# Mutating a nanobody against an ArsR-type protein

## The starting design

The starting design is a 121-residue nanobody (VHH) modelled against an HTH arsR-type domain-containing protein from Chloroflexota. All structures and binding outcomes here are computed, not measured.

Target: MIDKCDISSVDEQTAGRVASLFESLSDPTRVRIISALVAGEVNVGDLVQAMGLSKSAISHQLRGLRDKRVIRARKKGRKVFISLDDEHISELFKRGLDHVCHE

Starting design: DVQLVESGGGLVQAGGSLRLSCAASGFSVSDAQLYWGRQAPGKGREWVSFIIGLFGLKAYASSVKGRFTISRDNAKNTLYLQMNNLKPEDTALYYCAKRNGKYDPEDPFSWGQGTQVTVSS

Modelled complex:
Amino acid sequence: MIDKCDISSVDEQTAGRVASLFESLSDPTRVRIISALVAGEVNVGDLVQAMGLSKSAISHQLRGLRDKRVIRARKKGRKVFISLDDEHISELFKRGLDHVCHE
Amino acid sequence: DVQLVESGGGLVQAGGSLRLSCAASGFSVSDAQLYWGRQAPGKGREWVSFIIGLFGLKAYASSVKGRFTISRDNAKNTLYLQMNNLKPEDTALYYCAKRNGKYDPEDPFSWGQGTQVTVSS
Repeated sequence: MIDKCDISSVDEQTAGRVASLFESLSDPTRVRIISALVAGEVNVGDLVQAMGLSKSAISHQLRGLRDKRVIRARKKGRKVFISLDDEHISELFKRGLDHVCHE
Repeated sequence: DVQLVESGGGLVQAGGSLRLSCAASGFSVSDAQLYWGRQAPGKGREWVSFIIGLFGLKAYASSVKGRFTISRDNAKNTLYLQMNNLKPEDTALYYCAKRNGKYDPEDPFSWGQGTQVTVSS
């Protein structure tokens, strides 16, 4: 099960899921959101302030990212916190950033 | 261990400038969630500014926007607050804070001891 996704046995459905993941990261606004989450979870209100966009625009972006399992959410009281879904998302982002900054 | 040590406070005339520093250890400032807060005598604590993420996304309280600038120096592992056009109402104990943990409802902040800023008329 863990090894079913090794490179020698990737089927077309899995390739499509990987492509969908990369496509979900292909927007500068979503990239900026992900960059804020690398070190840990962020309160949605703080993210909205830091992004300088409307709450509805940010909420729309977050819904899309959550639907594609790029981020996850939890509630504490009336506050909502978001984080990257797991370390694989963080590493994927960092590798992309490293590539772009390599010259 | 996480430590935050503020410096750069002092007495300054209204209209003047100060730069506060927050030397961090035990973590990297380059991607942390970092805050400047303040507490004036007889008043509650208020946040002033914060910086988050690898791109350094910043926000400011309305009372300081346009006058204060948050920044960080990754090589020195230090957070800064540049305060310009200071007013007597900016007089307060200024402290930096880091949000600990990633995904924990009980995530505490790590706080510095604070540095006093006094603005005379």

Numbering is sequential along each chain, with no antibody scheme. CDR2 lies across the target's helices: binder I52 meets target A36 and A50, binder L54 reaches target V38 and F93, and binder F55 covers target V31, R32 and S35. In CDR1, Q33 hydrogen-bonds to the backbone of a target loop at G40 and E41. In CDR3, R99 forms a salt bridge with target E41. This is the first working design.

## L54Y/K58R

Given L54Y/K58R, the binder is predicted to bind about the same. Binder L54 has a backbone hydrogen bond to target S35 and touches V38 and F93, whereas Y54 meets target F93 and L97, apparently trading one hydrophobic contact for another. Binder position 58 stays peripheral. Neither mutation is kept.

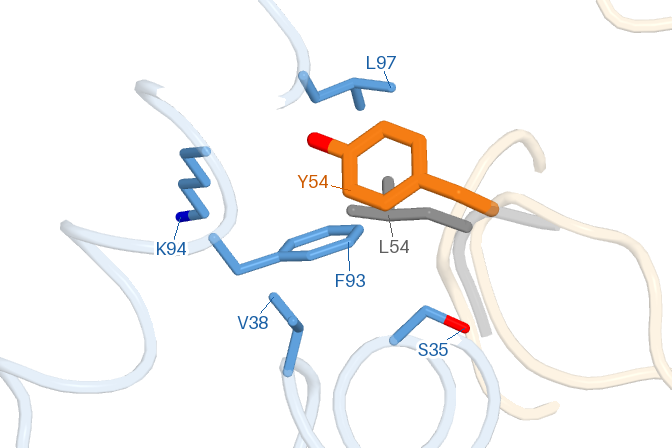
L54Y near target S35, F93 and L97, with the old side chain gray, the new one orange and target residues blue. The close-ups each come from a single predicted structure, whose polar contacts are dashed; the text follows the consensus of the predictions, so the two can differ.

## A32L/G101W

The A32L/G101W variant, modelled with the target, seems a weaker binder. Both original residues only graze target A39, and the variant has no reliable placement. Bulky replacements may crowd this target loop.

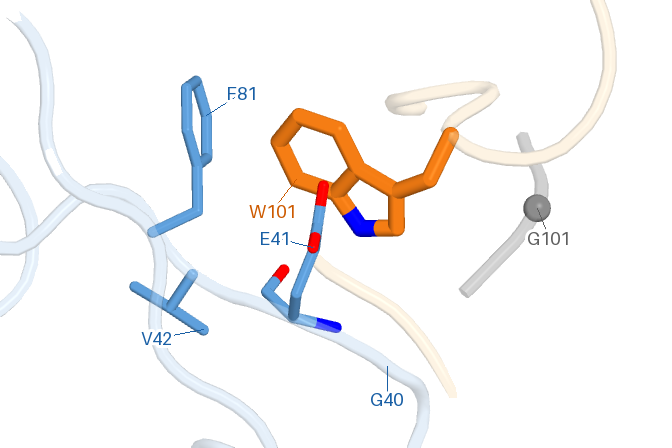
G101W laid onto the working design's pose, near target G40, E41 and F81.

## L54N/L57I

Put simply, L54N/L57I is expected to make the binder stick less tightly. No dependable complex emerges. Polar asparagine probably suits target V38 and F93 poorly, though isoleucine could also disturb binder L57's contact with target R32.

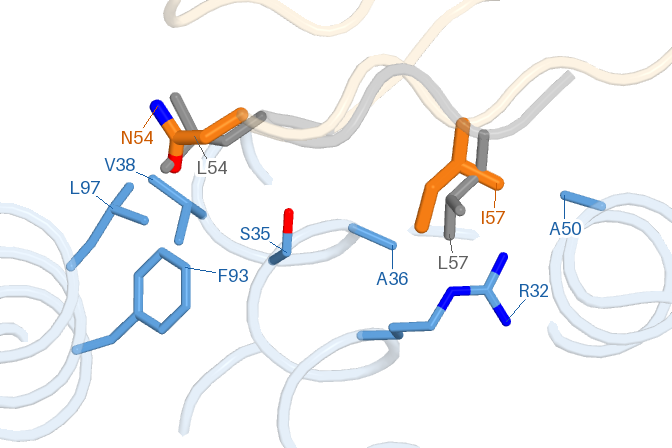
L54N/L57I near target R32, V38 and F93.

## G101S/Y103F

G101S/Y103F is predicted to be roughly neutral for binding. Serine, like glycine, only brushes target A39. Binder Y103 skims target R72 and S83, while F103 rests against target E41, without evident benefit. The working design is unchanged.

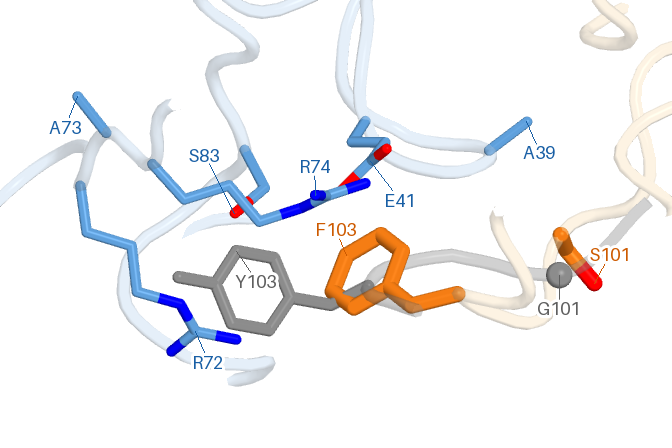
G101S/Y103F near target A39, E41 and R72.

## D31T/R99G

Here D31T/R99G is examined, and computed binding is diminished. Binder D31 sits against target A39, while binder R99 pairs with target E41 and touches F81. The variant's placement is uncertain, but glycine cannot form that salt bridge, a plausible cost.

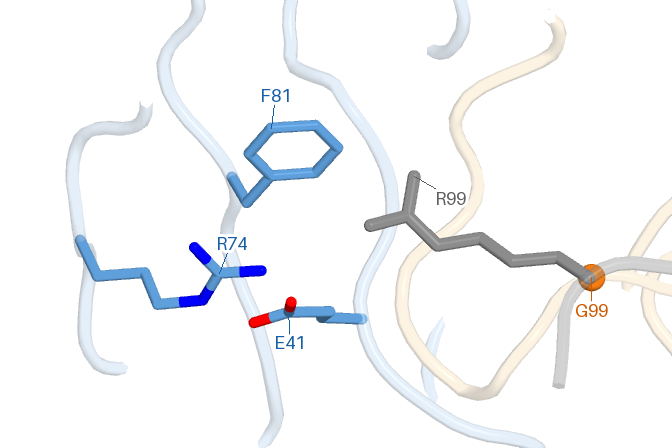
R99G near target E41, R74 and F81.

## F50T/A59H

Summary for F50T/A59H: a predicted setback. Binder F50 and A59 lie against one target helix, at D46 and Q49 respectively. With no trustworthy pose to inspect, one possibility is that threonine leaves a gap while histidine needs too much room.

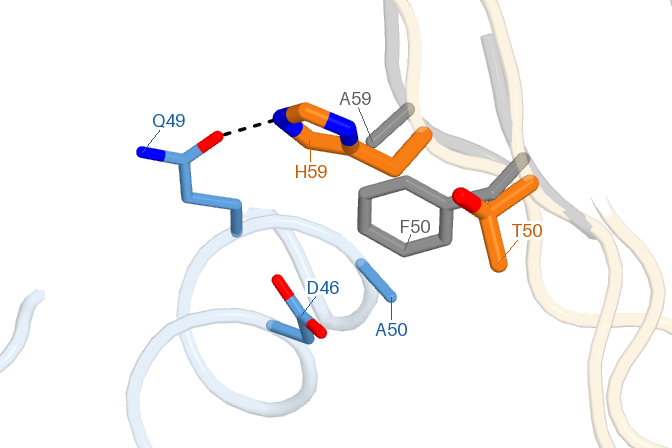
F50T/A59H near target D46, Q49 and A50.

## L54I/P105D

If the binder is given L54I/P105D, it is predicted to bind far better. I54 gives up leucine's contacts with target S35 and V38 and settles against F93 and L97. At binder position 105, a backbone hydrogen bond to target K76 gives way to a salt bridge with that lysine. Binder Q33 also gains a hydrogen bond to the target A36 backbone.

Binder Y54 reaches the same hydrophobic pair without a gain, which hints that the charge pairing matters, but neither mutation is tested alone. Both enter the working design.

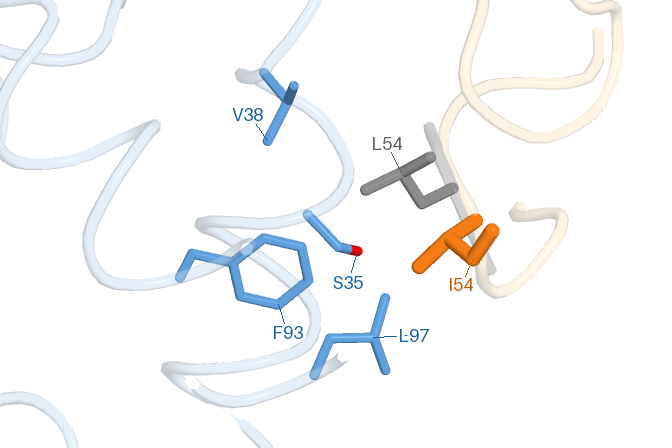
L54I near target S35, V38, F93 and L97.

## Q33S/L57K

Modelled in complex, the Q33S/L57K variant appears a far weaker binder, with no settled pose. Serine may be too short to replace binder Q33's hydrogen bonds to the target backbone at A36 and G40. Binder L57 touches target R32 and M51, where lysine could be repelled by the arginine.

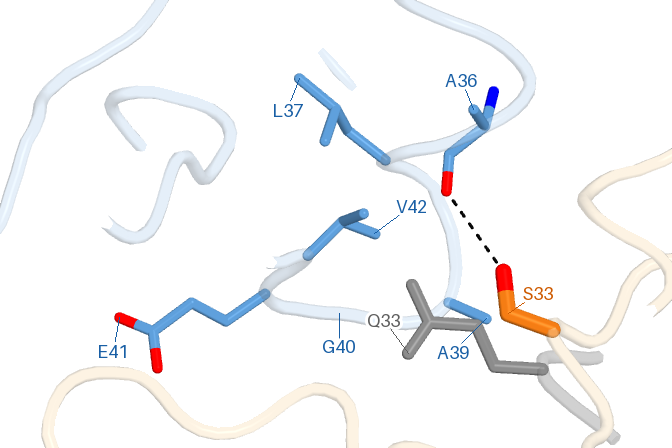
Q33S near target A36, A39 and G40.

## A32E/I52L

In short, A32E/I52L is predicted to make the binder stick more tightly. E32 still only grazes target A39, and L52 keeps isoleucine's partners, target A36 and V42. Binder L57 leaves target M51, and both it and binder A59 now touch target A50. Subtle repacking may help, though the contacts do not clearly explain the gain. Both mutations are carried forward.

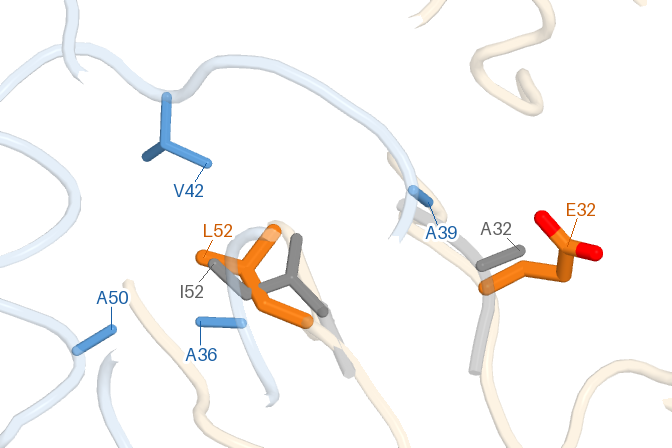
A32E/I52L near target A36, A39 and V42.

## Q33N/Y35D

Q33N/Y35D is computed to be favorable for binding. The shorter amide keeps the hydrogen bond to the target A36 backbone and lets go of A39 and G40. Neither residue at binder position 35 has a steady target contact.

Elsewhere, binder W47, F50 and F55 gain contacts with target Q49, A50 and L97 respectively, while binder L52, A59 and Y60 lose theirs with target V42, A50 and Q49. The benefit may come from seating the aromatic rings better on the helices. Both mutations join the working design.

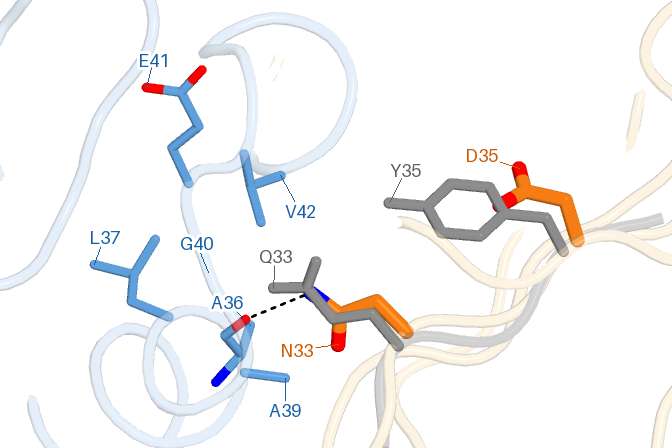
Q33N/Y35D near target A36, A39 and G40.

## L52W/A59N

With L52W/A59N, predicted binding is greatly diminished. Binder L52 fits against target A36, and binder A59 against target Q49. The variant cannot be placed reliably, perhaps because the larger side chains hold CDR2 off the helices.

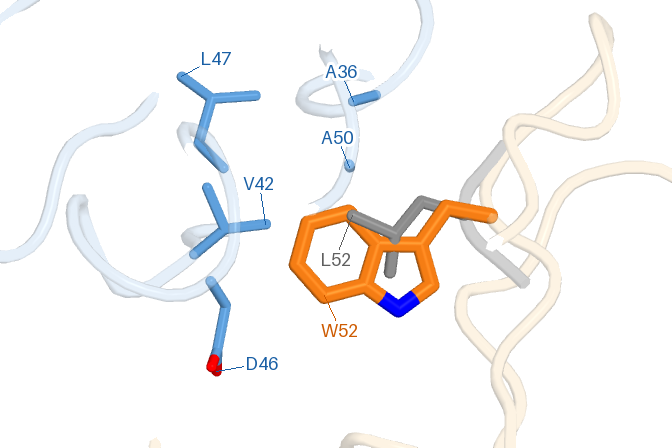
L52W near target A36, V42 and A50.

## A59V/R99N

Summary for A59V/R99N: a large predicted setback. In the working design, R99 now pairs with target D46, a salt bridge that neutral asparagine cannot make. Valine may also crowd target Q49, and no credible pose is available to separate these explanations.

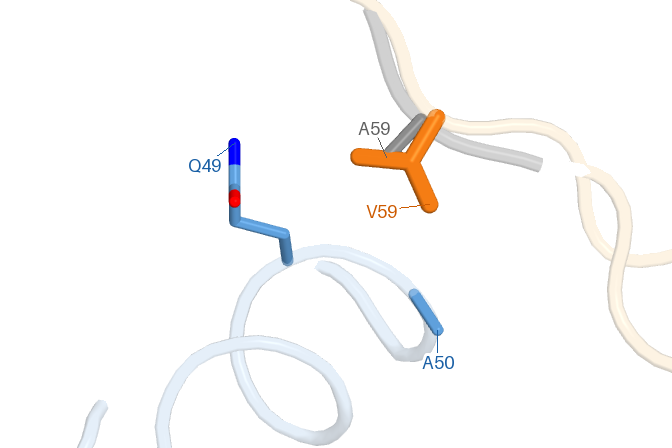
A59V laid onto the working design's pose, near target Q49 and A50.

## N33I/F55Q

Given N33I/F55Q, the binder is expected to bind far worse. Isoleucine's side chain cannot hydrogen-bond to target A36, and glutamine removes a ring that spans target V31, R32, S35, F93 and L97. Either loss could explain why no convincing complex is found.

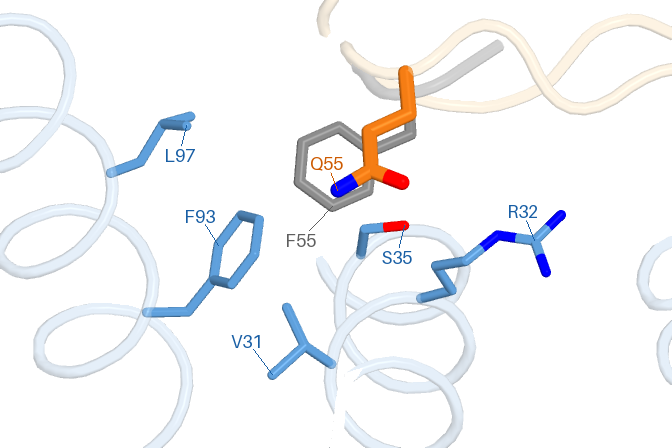
F55Q laid onto the working design's pose, near target V31, F93 and L97.

## E32D/F55R

The modelled E32D/F55R variant looks a much weaker binder, and its position is unresolved. Binder E32 hardly reaches target A39, so the likelier cause is arginine, which brings a positive charge to a largely hydrophobic patch beside target R32.

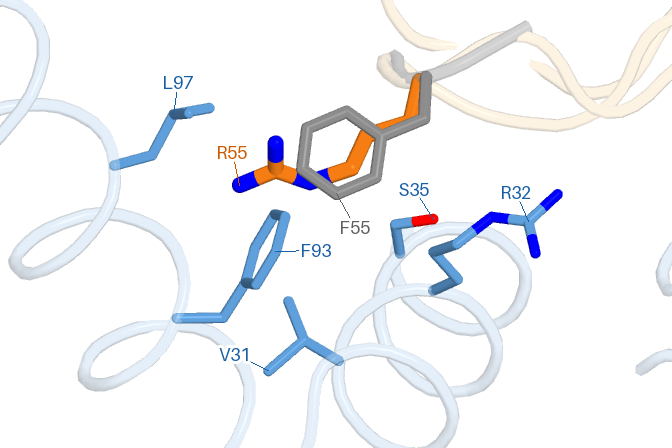
F55R laid onto the working design's pose, near target R32, F93 and L97.

## N33V/F50Y

Put simply, N33V/F50Y is predicted to make the binder stick far less tightly. Valine lacks the amide that bonds to target A36, and tyrosine's hydroxyl may not fit where binder F50 meets target D46 and A50. There is no reliable pose to confirm either idea.

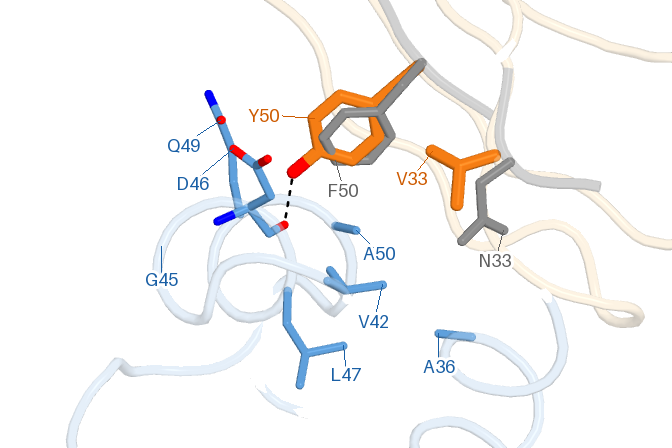
N33V/F50Y near target A36, D46 and A50.

## F50H/L57T

F50H/L57T is computed to be strongly unfavorable for binding, and gives no well-defined complex. Both replacements are smaller and more polar, which probably weakens the packing of binder position 50 against target D46 and A50, or of position 57 against target R32.

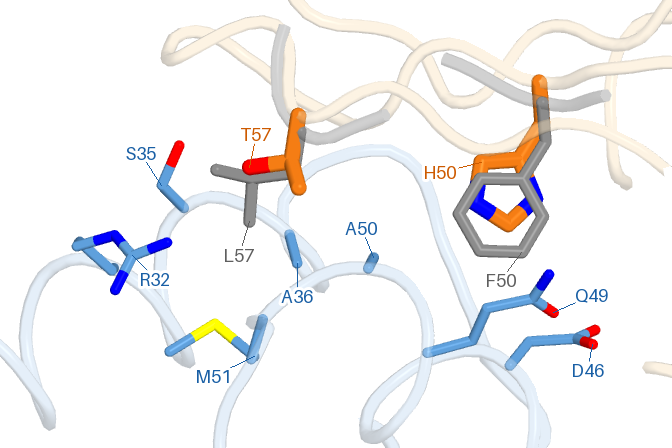
F50H/L57T near target R32, D46 and A50.

## F50H/L57Y

Here F50H/L57Y is examined, and predicted binding falls sharply, again without a secure pose. A similar loss with a small or a large residue facing target R32 points toward the shared F50H, although both replacements for binder L57 could be harmful too.

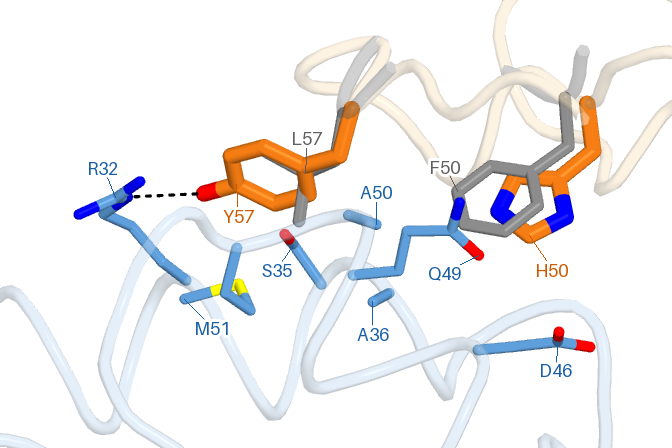
F50H/L57Y near target R32, D46 and A50.

## F55H/A59Y

Summary for F55H/A59Y: a large setback in the prediction. The binder's placement is uncertain. Histidine may be too polar to replace phenylalanine against target V31, F93 and L97, and tyrosine too large for alanine's place beside target Q49.

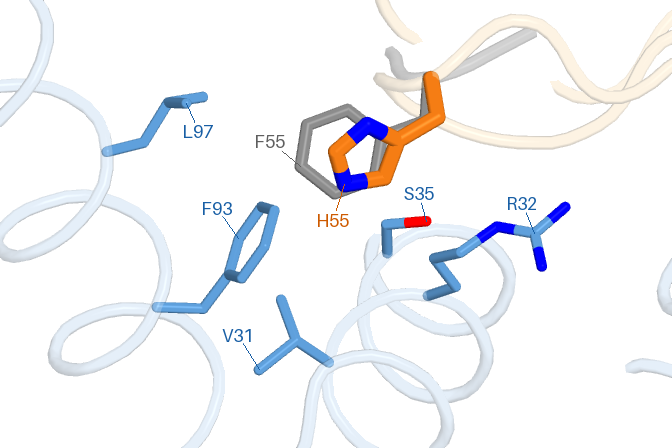
F55H laid onto the working design's pose, near target V31, F93 and L97.

## F55Y/Y103F

If the binder is given F55Y/Y103F, it is predicted to bind far worse. Y55 loses target V31 but keeps phenylalanine's other partners. F103 retains tyrosine's contacts with target E41 and F81 and adds a backbone hydrogen bond to target R74. Since Y103F is roughly neutral alongside G101S, the new hydroxyl at binder position 55 is the likelier cause, though that comparison comes from an earlier interface.

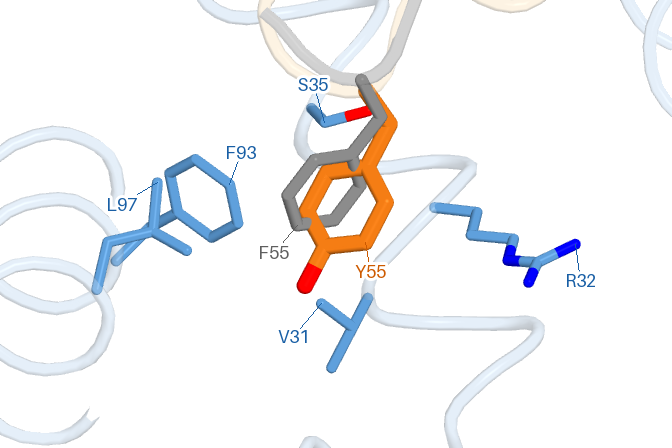
F55Y near target V31, R32, F93 and L97.

## The final design

The best design carries A32E/Q33N/Y35D/I52L/L54I/P105D. It is predicted to bind far better than the start, and its interface is modelled with confidence.

Final design: DVQLVESGGGLVQAGGSLRLSCAASGFSVSDENLDWGRQAPGKGREWVSFILGIFGLKAYASSVKGRFTISRDNAKNTLYLQMNNLKPEDTALYYCAKRNGKYDDEDPFSWGQGTQVTVSS

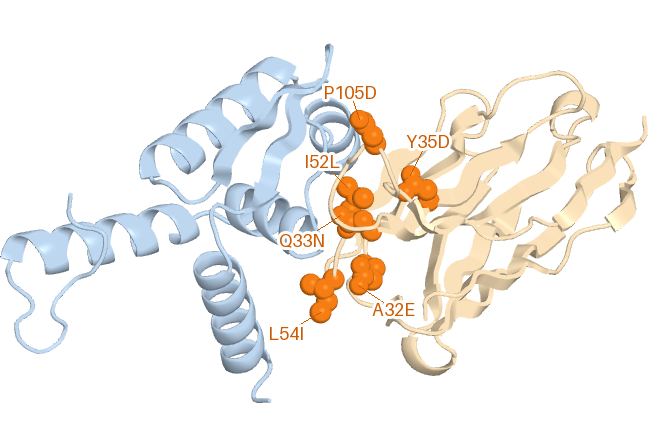
The final complex, with the target pale blue, the binder pale orange and the side chains that differ from the start as orange spheres.

## What this target wants from a binder

The predictions favor a closely fitted, hydrophobic CDR2 on the target's helices. Binder F55 spans the patch around target V31, F93 and L97, with a nonpolar neighbor such as I54. Binder F50 covers target D46 and A50, while binder L52, L57 and the small A59 meet target A36, R32 and Q49 respectively. Framework W47 also lies against target Q49.

Around this core, they favor an amide at binder position 33 for the target A36 backbone, arginine at binder position 99 for an acidic partner, and backbone hydrogen bonds from binder G101 and Y103 to target E41. Binder D105 can pair with target K76, although that bridge is not among the final design's contacts.

The predictions disfavor polar or charged replacements for binder F50 and F55, even tyrosine, along with extra bulk at binder positions 52 and 59 and loss of the position 33 amide or the R99 charge. Because every mutation is tried in a pair, these single-position preferences remain inferences.